The target is an acetyltransferase from a marine sediment metagenome, possibly one domain of it.

Target sequence: MHNDVDGVKQSGHVEIESVGFLPQIGDNVKFCGFNNQKLTLIIGNNVQIEDDVRIVGGGIVTLSDNITLHNHVSILGRGDCFIGTNTWVAQYTSLDCEGGLEIGNDCCIGYNCQIWSHVCRVPYLENMRFHGRAKTVLKDRVWLQGGLITINPGVIIGEDCVIFSQSVVNHNTLPKKVYGGIPAKLIEKFDSPYNE

Starting antibody Fv, numbered sequentially along each chain: VH: QVQLVQSGAEVKKPGSSVKVSCRASGGSFIVRAISWVRQAPGQGLEWMGGILPKLGATHYAQKFQGRVTITADASTSTAYMELSSLRSEDTAVYYCARMRYYYSDSSKLLHSAIAYWGQGTLVTVSS VL: AIRMTQSPSSVSASVGDRVTITCRASQSIYNGLAWYQQKPGKAPKLLIYSASILQSGVPSRFSGSGSGTDFTLTISSLQPEDFATYYCQQGFTYPPTFGPGTKVDIK

Backbone model:
């Protein structure tokens, strides 16, 4: 798929809306609707989409002003995805919007993170069949520090939070706090070795 | 079937303001960018600005910066263009329009065209 | 802002004629060009975008070509309903700008 704009291919079912003309789009970028579903891509001003980014969906994906999607970022799923102003998403991060995903303004999303909004239980392990969809929310000024962070479906990360590298966040956070670990736990202010 | 229906013709005095409405139907209003383009009598077309209702983001041509305000009301699926400090040279037909964006592999940028137009609203500025 | 020019400013032609209209941009706009038809008292109608891609519902007698700075709209066999003014528009950079128009009169 060379590009997903009108007139390139049939049934790509991608509509793009913008007030500006200036997203910078790298090589091998793919915008694609799921079969028989339409991807609506809303792009604000000064958006940068680097090489090998993929946006494959069936809902509304909104990229606010001054967003950077670094190379190999993917946004996948049939629900809606919203990314707020001045947020950047580092290389190789996967954004699952099947259950809905909202990322606020001024967020920094680290390298190779996985932000989930759904889970498919493996039936043979539990003899259960369900697709758990739950909207995941990162409030404003959230920092997924470094990278390799997993956010479970339905988690709400409060504003001004920092999540340390390699954490798995499986519960909502308080705002203005630091979390880390597997599973992520509240980390008090780091001890100062200088103050006894 | 996308339709853009504008408010009726207006006659205004110099120095006043005009507010033209554009009601959209046949699709989700909140996700569709709306632009405004004018055409003075016997003249060509001039893009004024636009709005992306979901984001509230606006963009104005430099010529109109400071005099034009574009807004949207999702509850009525209506966009508005208000032009202040009117002069006789602002006499024109004002169109609301929906943009079409497409990716150009040669430039690596999104390019635009105007896919759908309202019927136009004549604004006459005379003393 | 990118300045657009068109040539000729007007043309008179007979039904069945091949009509060619040119558009020039003040700098390269790659393939970021659209063509519009406007009949008196009506809003413009999009004919071609991306320099050469025909808008849905537009007759195949219309075609566009060119890239960079020089572009052409061609009507292969003029029909009575093609009496109109034709505008080019660059959509490459902000703000979009239009050519001054070419009036096509049917003899």
């Amino acid at each position: 798929m060379h590009n997903d704009v009108d007139g390139v291919k049939q049934s790509g079912h991608v509509e793009i809306e913008s007030v500006g003309f200036l997203p910078q789009i790298g090589d091998n970028v793919k915008f694609c609707g799921f079969n028989n579903q339409k991807l609506t891509l809303i792009i604000g001003n000064n958006v940068q989409i680097e090489d090998d980014v993929r946006i494959v969906g069936g809902g509304i994906v909104t990229l606010s002003d001054n967003i950077t999607l670094h190379n190999h970022v993917s946004i996948l799923g049939r629900g809606d995805c919203f990314i707020g102003t001045n947020t950047w998403v580092a290389q190789y991060t996967s954004l699952d919007c099947e259950g809905g995903l909202e990322i606020g303004n001024d967020c920094c999303i680290g390298y190779n993170c996985q932000i989930w909004s759904h889970v498919c239980r493996v039936p043979y392990l539990e003899n259960m069949r369900f697709h758990g969809r739950a909207k995941t929310v990162l409030k404003d000024r959230v920092w997924l520090q470094g990278g390799l962070i997993t956010i479970n479906p339905g988690v709400i990360i409060g504003e001004d939070c920092v999540i340390f590298s390699q954490s798995v966040v499986n519960h909502n956070t308080l705002p203005k706090k630091v979390y880390g670990g597997i599973p992520a736990k509240l980390i008090e202010k780091f001890d100062s070795p200088y103050n006894e | 079937q996308v339709q853009l229906v504008q408010s009726g013709a207006e006659v205004k005095k110099p120095g006043s303001s005009v507010k033209v409405s554009c009601r959209a139907s046949g699709g989700s209003f909140i996700v569709r960018a709306i632009s405004w383009v004018r055409q003075a009598p016997g003249q060509g077309l001039e893009w004024m600005g636009g709005i992306l209702p979901k984001l509230g983001a606006t963009h104005y041509a430099q010529k109109f910066q400071g005099r034009v305000t574009i807004t949207a009301d999702a509850s009525t699926s209506t966009a508005y263009m208000e032009l202040s400090s009117l002069r006789s040279e602002d006499t024109a037909v004002y169109y609301c329009a929906r943009m079409r964006y497409y990716y150009s592999d040669s430039s690596k940028l999104l390019h635009s065209a105007i896919a759908y137009w309202g019927q136009g609203t004549l604004v006459t500025v005379s003393s | 802002a990118i300045r657009m020019t068109q040539s000729p400013s007007s043309v008179s032609a007979s039904v069945g004629d091949r009509v060619t209209i040119t558009c020039r941009a003040s700098q390269s706009i790659y393939n970021g060009l659209a063509w519009y038809q406007q009949k008196p008292g009506k809003a413009p109608k999009l004919l071609i975008y991306s320099a050469s891609i025909l808008q849905s519902g537009v007759p195949s007698r219309f075609s566009g070509s060119g890239s960079g700075t020089d572009f052409t709209l061609t009507i292969s066999s003029l029909q009575p309903e093609d009496f109109a003014t034709y505008y080019c528009q660059q959509g490459f950079t902000y703000p979009p700008t239009f050519g001054p128009g070419t009036k096509v009169d049917i003899k």

All structures and outcomes here are computed predictions, not measurements.

## Step 1: Lys54Trp

What does heavy-chain Lys54Trp do in CDR-H2?

Result: It comes out far behind the starting design in the prediction. Lysine lies against target Ile42, whereas the tryptophan variant cannot be placed reliably. A broad, rigid ring may fit poorly where a flexible, charged chain sits.

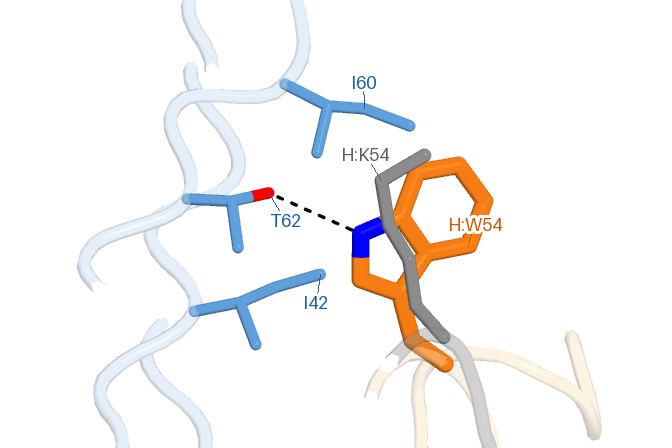
Heavy-chain Lys54Trp near target Ile42, Ile60 and Thr62, with the old side chain gray, the new one orange and target residues blue. In every panel, a dashed line is a polar contact in that particular model; the description keeps to bonds found in a majority of the models.

## Step 2: Leu55Ser

How does heavy-chain Leu55Ser fare next door?

Result: The edit is computed to be unfavorable. Leucine rests on target Thr62, Ser64 and Phe82, and with serine the pose becomes uncertain. A small polar group probably leaves the phenylalanine without a hydrophobic partner.

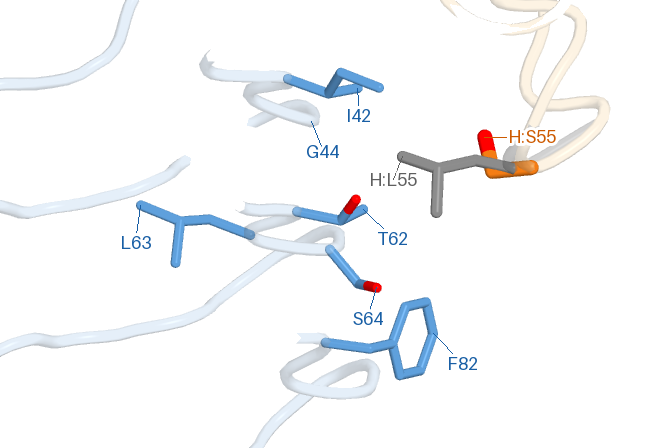
Heavy-chain Leu55Ser, laid onto the earlier design's pose, near target Thr62, Ser64 and Phe82.

## Step 3: Lys54Arg

What about heavy-chain Lys54Arg?

Result: It comes out ahead in the prediction and becomes the running best. Arginine keeps both the positive charge and the contact with target Ile42. Elsewhere, heavy-chain Tyr103 gains target Gly7, while light-chain Pro96 loses target Phe21. Arginine's longer reach may help, though the contacts reveal no clear cause.

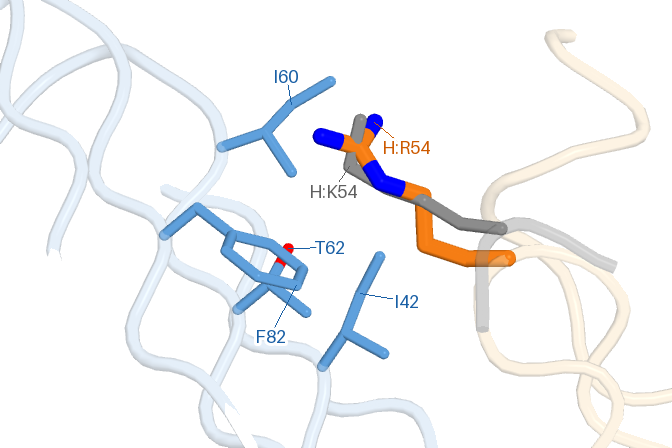
Heavy-chain Lys54Arg near target Ile42, Ile60, Thr62 and Phe82.

## Step 4: Tyr102Gly

How does CDR-H3 respond to heavy-chain Tyr102Gly?

Result: This edit is computed to be unfavorable against the running best. Tyrosine touches target Val5, but glycine holds no lasting contact. Heavy-chain Leu52 gains target Ser18, while heavy-chain Tyr103 loses target Gly7 and heavy-chain Lys108 loses its backbone hydrogen bond to target Ile25. These losses along CDR-H3 suggest that glycine loosens the loop.

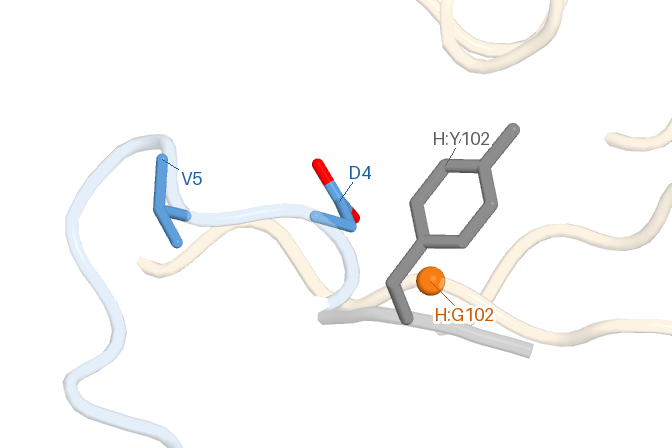
Heavy-chain Tyr102Gly near target Asp4 and Val5.

## Step 5: Arg32Asn

What follows from heavy-chain Arg32Asn in CDR-H1?

Result: The variant comes out far behind in the prediction. Arginine forms salt bridges with target Glu15 and Glu17, despite the nearby positive charge of target Lys38. Asparagine is shorter and neutral, and no dependable pose emerges. The bridges likely outweigh any repulsion from the lysine.

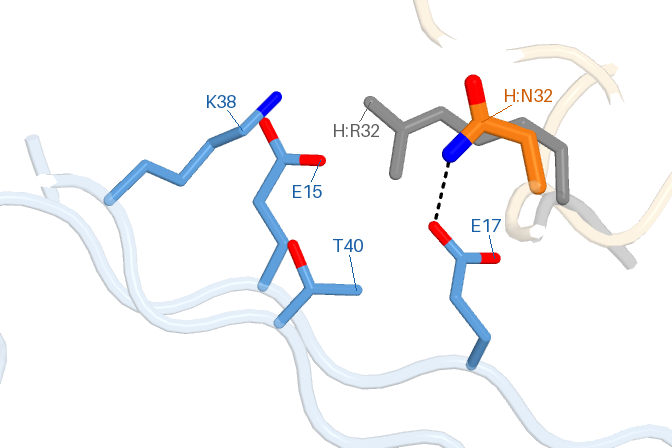
Heavy-chain Arg32Asn near target Glu15, Glu17, Lys38 and Thr40.

## Step 6: His59Ile

Where does heavy-chain His59Ile, in CDR-H2, leave the design?

Result: It is computed to be strongly unfavorable, and the pose is unresolved. Histidine lies against target Gly20 and Phe21; in the starting design it also hydrogen-bonds to target Asn45 and the backbone of target Val19. Isoleucine lacks both the flat ring and the polar atoms that seem to suit this loop.

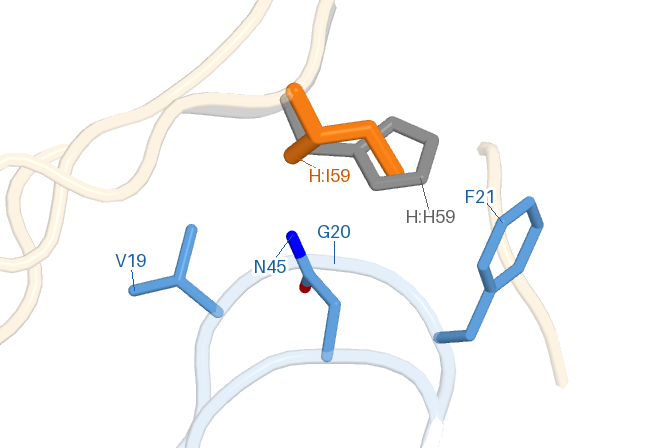
Heavy-chain His59Ile near target Val19, Gly20, Phe21 and Asn45.

## Step 7: Gly50Ser

What is the effect of heavy-chain Gly50Ser in CDR-H2?

Result: Serine comes out far behind in the prediction. Glycine only grazes target Val19, and the variant has no trustworthy placement. Even a small side chain may crowd that valine or disturb the antibody's own loop.

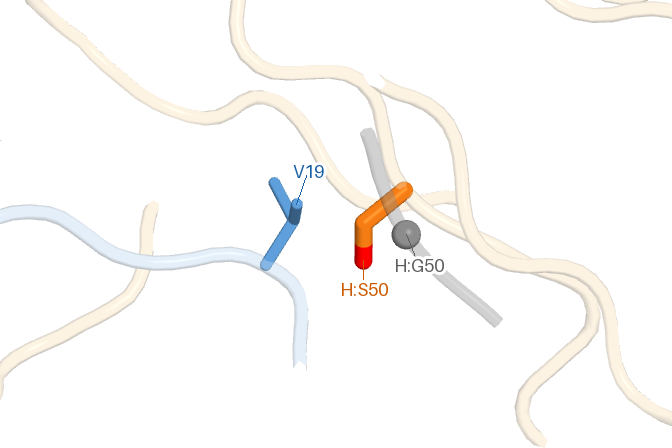
Heavy-chain Gly50Ser near target Val19.

## Step 8: Leu110Phe

How does heavy-chain Leu110Phe compare in CDR-H3?

Result: The two designs are about level in the prediction, so leucine stays. It nestles against target Ile16, Leu22, Pro23 and Ile25. Phenylalanine keeps all of these and adds target Ile43. This hydrophobic patch appears to accept a larger group without rewarding it.

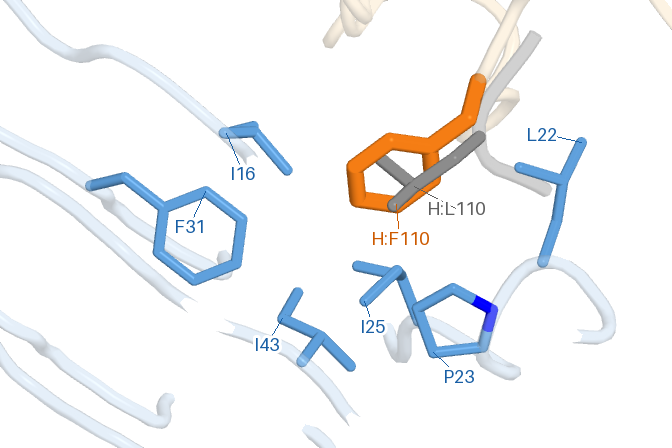
Heavy-chain Leu110Phe near target Ile16, Leu22, Pro23, Ile25 and Ile43.

## Step 9: Arg54Gly

What happens with heavy-chain Arg54Gly?

Result: The edit is computed to be highly unfavorable. It removes the side chain lying on target Ile42, and the complex can no longer be modelled with confidence. Taken with the lysine and tryptophan variants, this suggests a need for a long, flexible, perhaps positively charged residue.

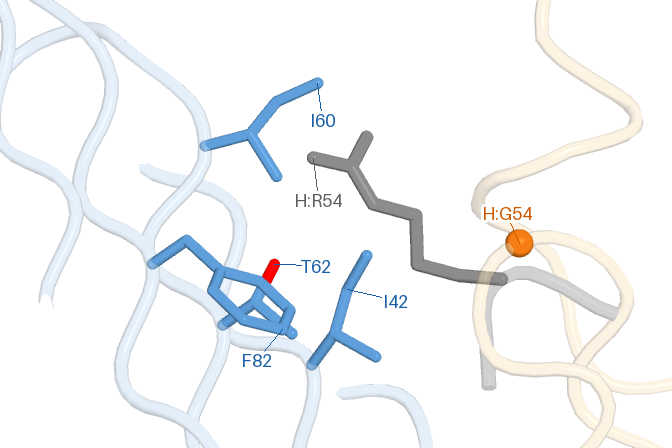
Heavy-chain Arg54Gly near target Ile42, Ile60, Thr62 and Phe82.

## Step 10: Leu55Ile

And heavy-chain Leu55Ile?

Result: Isoleucine is computed to be favorable and joins heavy-chain Arg54 in the running best. It keeps leucine's contacts with target Ser64 and Phe82 but gives up target Thr62. Heavy-chain Leu52 gains target Ser18, and heavy-chain Tyr103 loses target Gly7. Unlike serine, isoleucine preserves a hydrophobic surface, and its branching near the backbone may fit better.

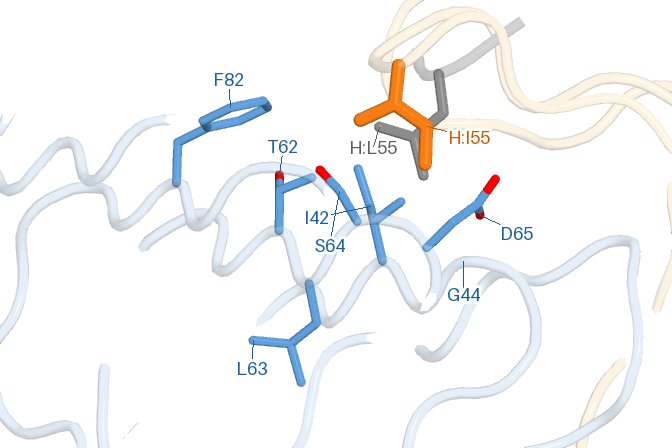
Heavy-chain Leu55Ile near target Thr62, Ser64 and Phe82.

## Step 11: Lys108Arg

What does heavy-chain Lys108Arg bring to CDR-H3?

Result: It is computed to be roughly neutral and is not kept. Both residues form a salt bridge with target Asp27, so either positive group seems adequate. Elsewhere, heavy-chain His59 loses contact with target Phe21.

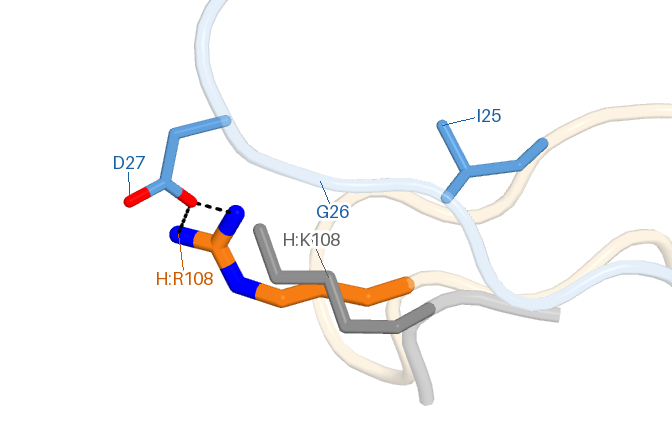
Heavy-chain Lys108Arg near target Ile25, Gly26 and Asp27.

## Step 12: Ala57Pro

How does heavy-chain Ala57Pro play out in CDR-H2?

Result: Proline comes out far behind in the prediction. Alanine brushes target Val19, Asn45 and Asp65, while proline brushes only Asn45. Such faint contacts hardly explain the drop. More plausibly, proline's restricted backbone and missing amide hydrogen distort the loop.

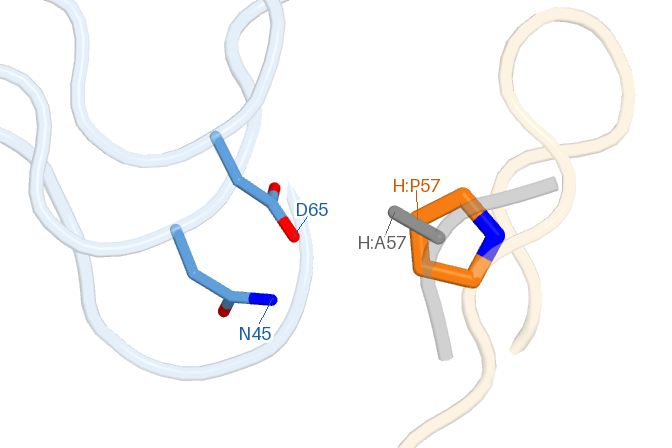
Heavy-chain Ala57Pro near target Asn45 and Asp65.

## Step 13: Asp105Thr

What comes of heavy-chain Asp105Thr in CDR-H3?

Result: The prediction is essentially unchanged, and aspartate remains. It sits against target Gly7, whereas threonine skims target Asp4, Val5 and Asp6. Neither the negative charge nor that contact appears to matter much.

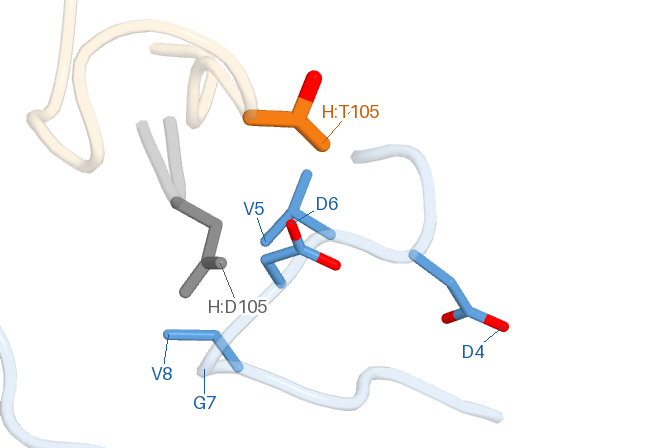
Heavy-chain Asp105Thr near target Asp4, Val5, Asp6 and Gly7.

## Step 14: Ile53Val

How does light-chain Ile53Val fare in CDR-L2?

Result: It comes out about even in the prediction and is not adopted. Neither residue touches the target consistently, which probably explains why trimming a carbon matters little. Heavy-chain Ile55 also loses its contact with target Ser64.

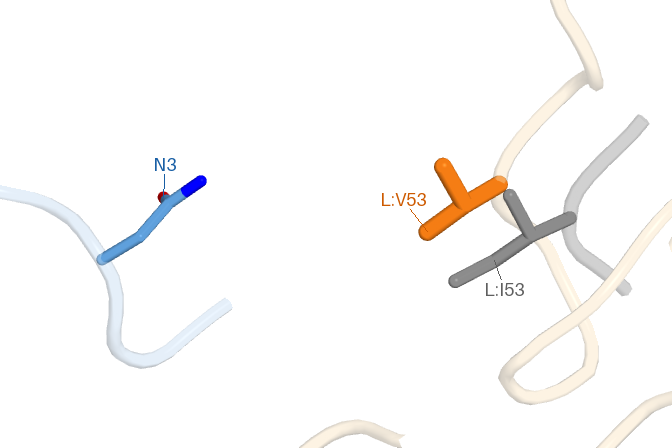
Light-chain Ile53Val with target Asn3.

## Step 15: Tyr102Val

What does heavy-chain Tyr102Val do in CDR-H3?

Result: Valine comes out ahead in the prediction and enters the running best. Tyrosine by now has no persistent target contact, and valine makes none, so contacts do not explain the gain. Valine's branched side chain may steady a loop that glycine leaves too flexible.

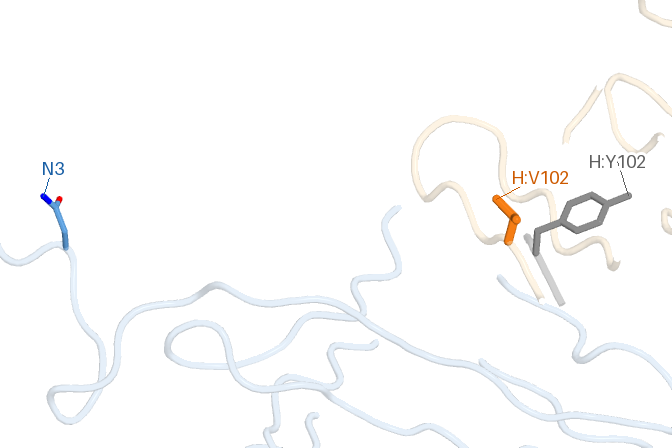
Heavy-chain Tyr102Val with target Asn3.

## Step 16: Asp105Ser

What about heavy-chain Asp105Ser?

Result: The edit is computed to be about neutral and is left out. Aspartate has no stable contact in the running best, and serine only just reaches target Val29. As with threonine, a small neutral polar group seems to serve equally well.

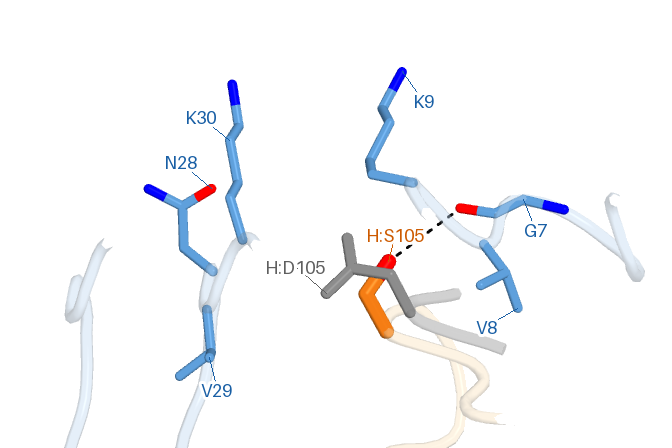
Heavy-chain Asp105Ser near target Gly7, Asn28 and Val29.

## What the predictions favor

The best design overall carries heavy-chain Lys54Arg+Leu55Ile+Tyr102Val. It comes out far ahead of the start in the prediction, with a moderately confident interface.

Final sequence: VH: QVQLVQSGAEVKKPGSSVKVSCRASGGSFIVRAISWVRQAPGQGLEWMGGILPRIGATHYAQKFQGRVTITADASTSTAYMELSSLRSEDTAVYYCARMRYVYSDSSKLLHSAIAYWGQGTLVTVSS VL: AIRMTQSPSSVSASVGDRVTITCRASQSIYNGLAWYQQKPGKAPKLLIYSASILQSGVPSRFSGSGSGTDFTLTISSLQPEDFATYYCQQGFTYPPTFGPGTKVDIK

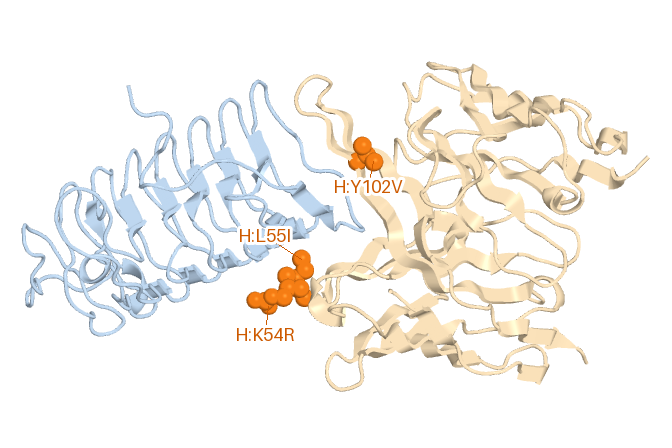
The whole final complex, with the target pale blue, the binder pale orange and side chains that differ from the start as orange spheres.

The heavy chain carries most of the modelled interface. On the target's Ile42 and Phe82 patch, the predictions favor a long, flexible side chain at heavy-chain position 54, arginine over lysine, and a hydrophobic one at 55, isoleucine over leucine. They also favor heavy-chain Arg32 facing target Glu15 and Glu17, and heavy-chain His59 and Gly50 beside target Val19. Heavy-chain Arg98 bridges to target Glu17, and heavy-chain Tyr101 and light-chain Tyr94 hydrogen-bond to the backbone of target Ser18, though none of these three is varied.

In heavy-chain CDR-H3, lysine or arginine at 108 suits target Asp27, and leucine or phenylalanine at 110 suits target Ile16. Valine is preferred at 102, while 105 tolerates small polar residues.

The heavy-chain choices that the predictions disfavor are asparagine at 32, serine at 50 or 55, tryptophan or glycine at 54, proline at 57, isoleucine at 59 and glycine at 102.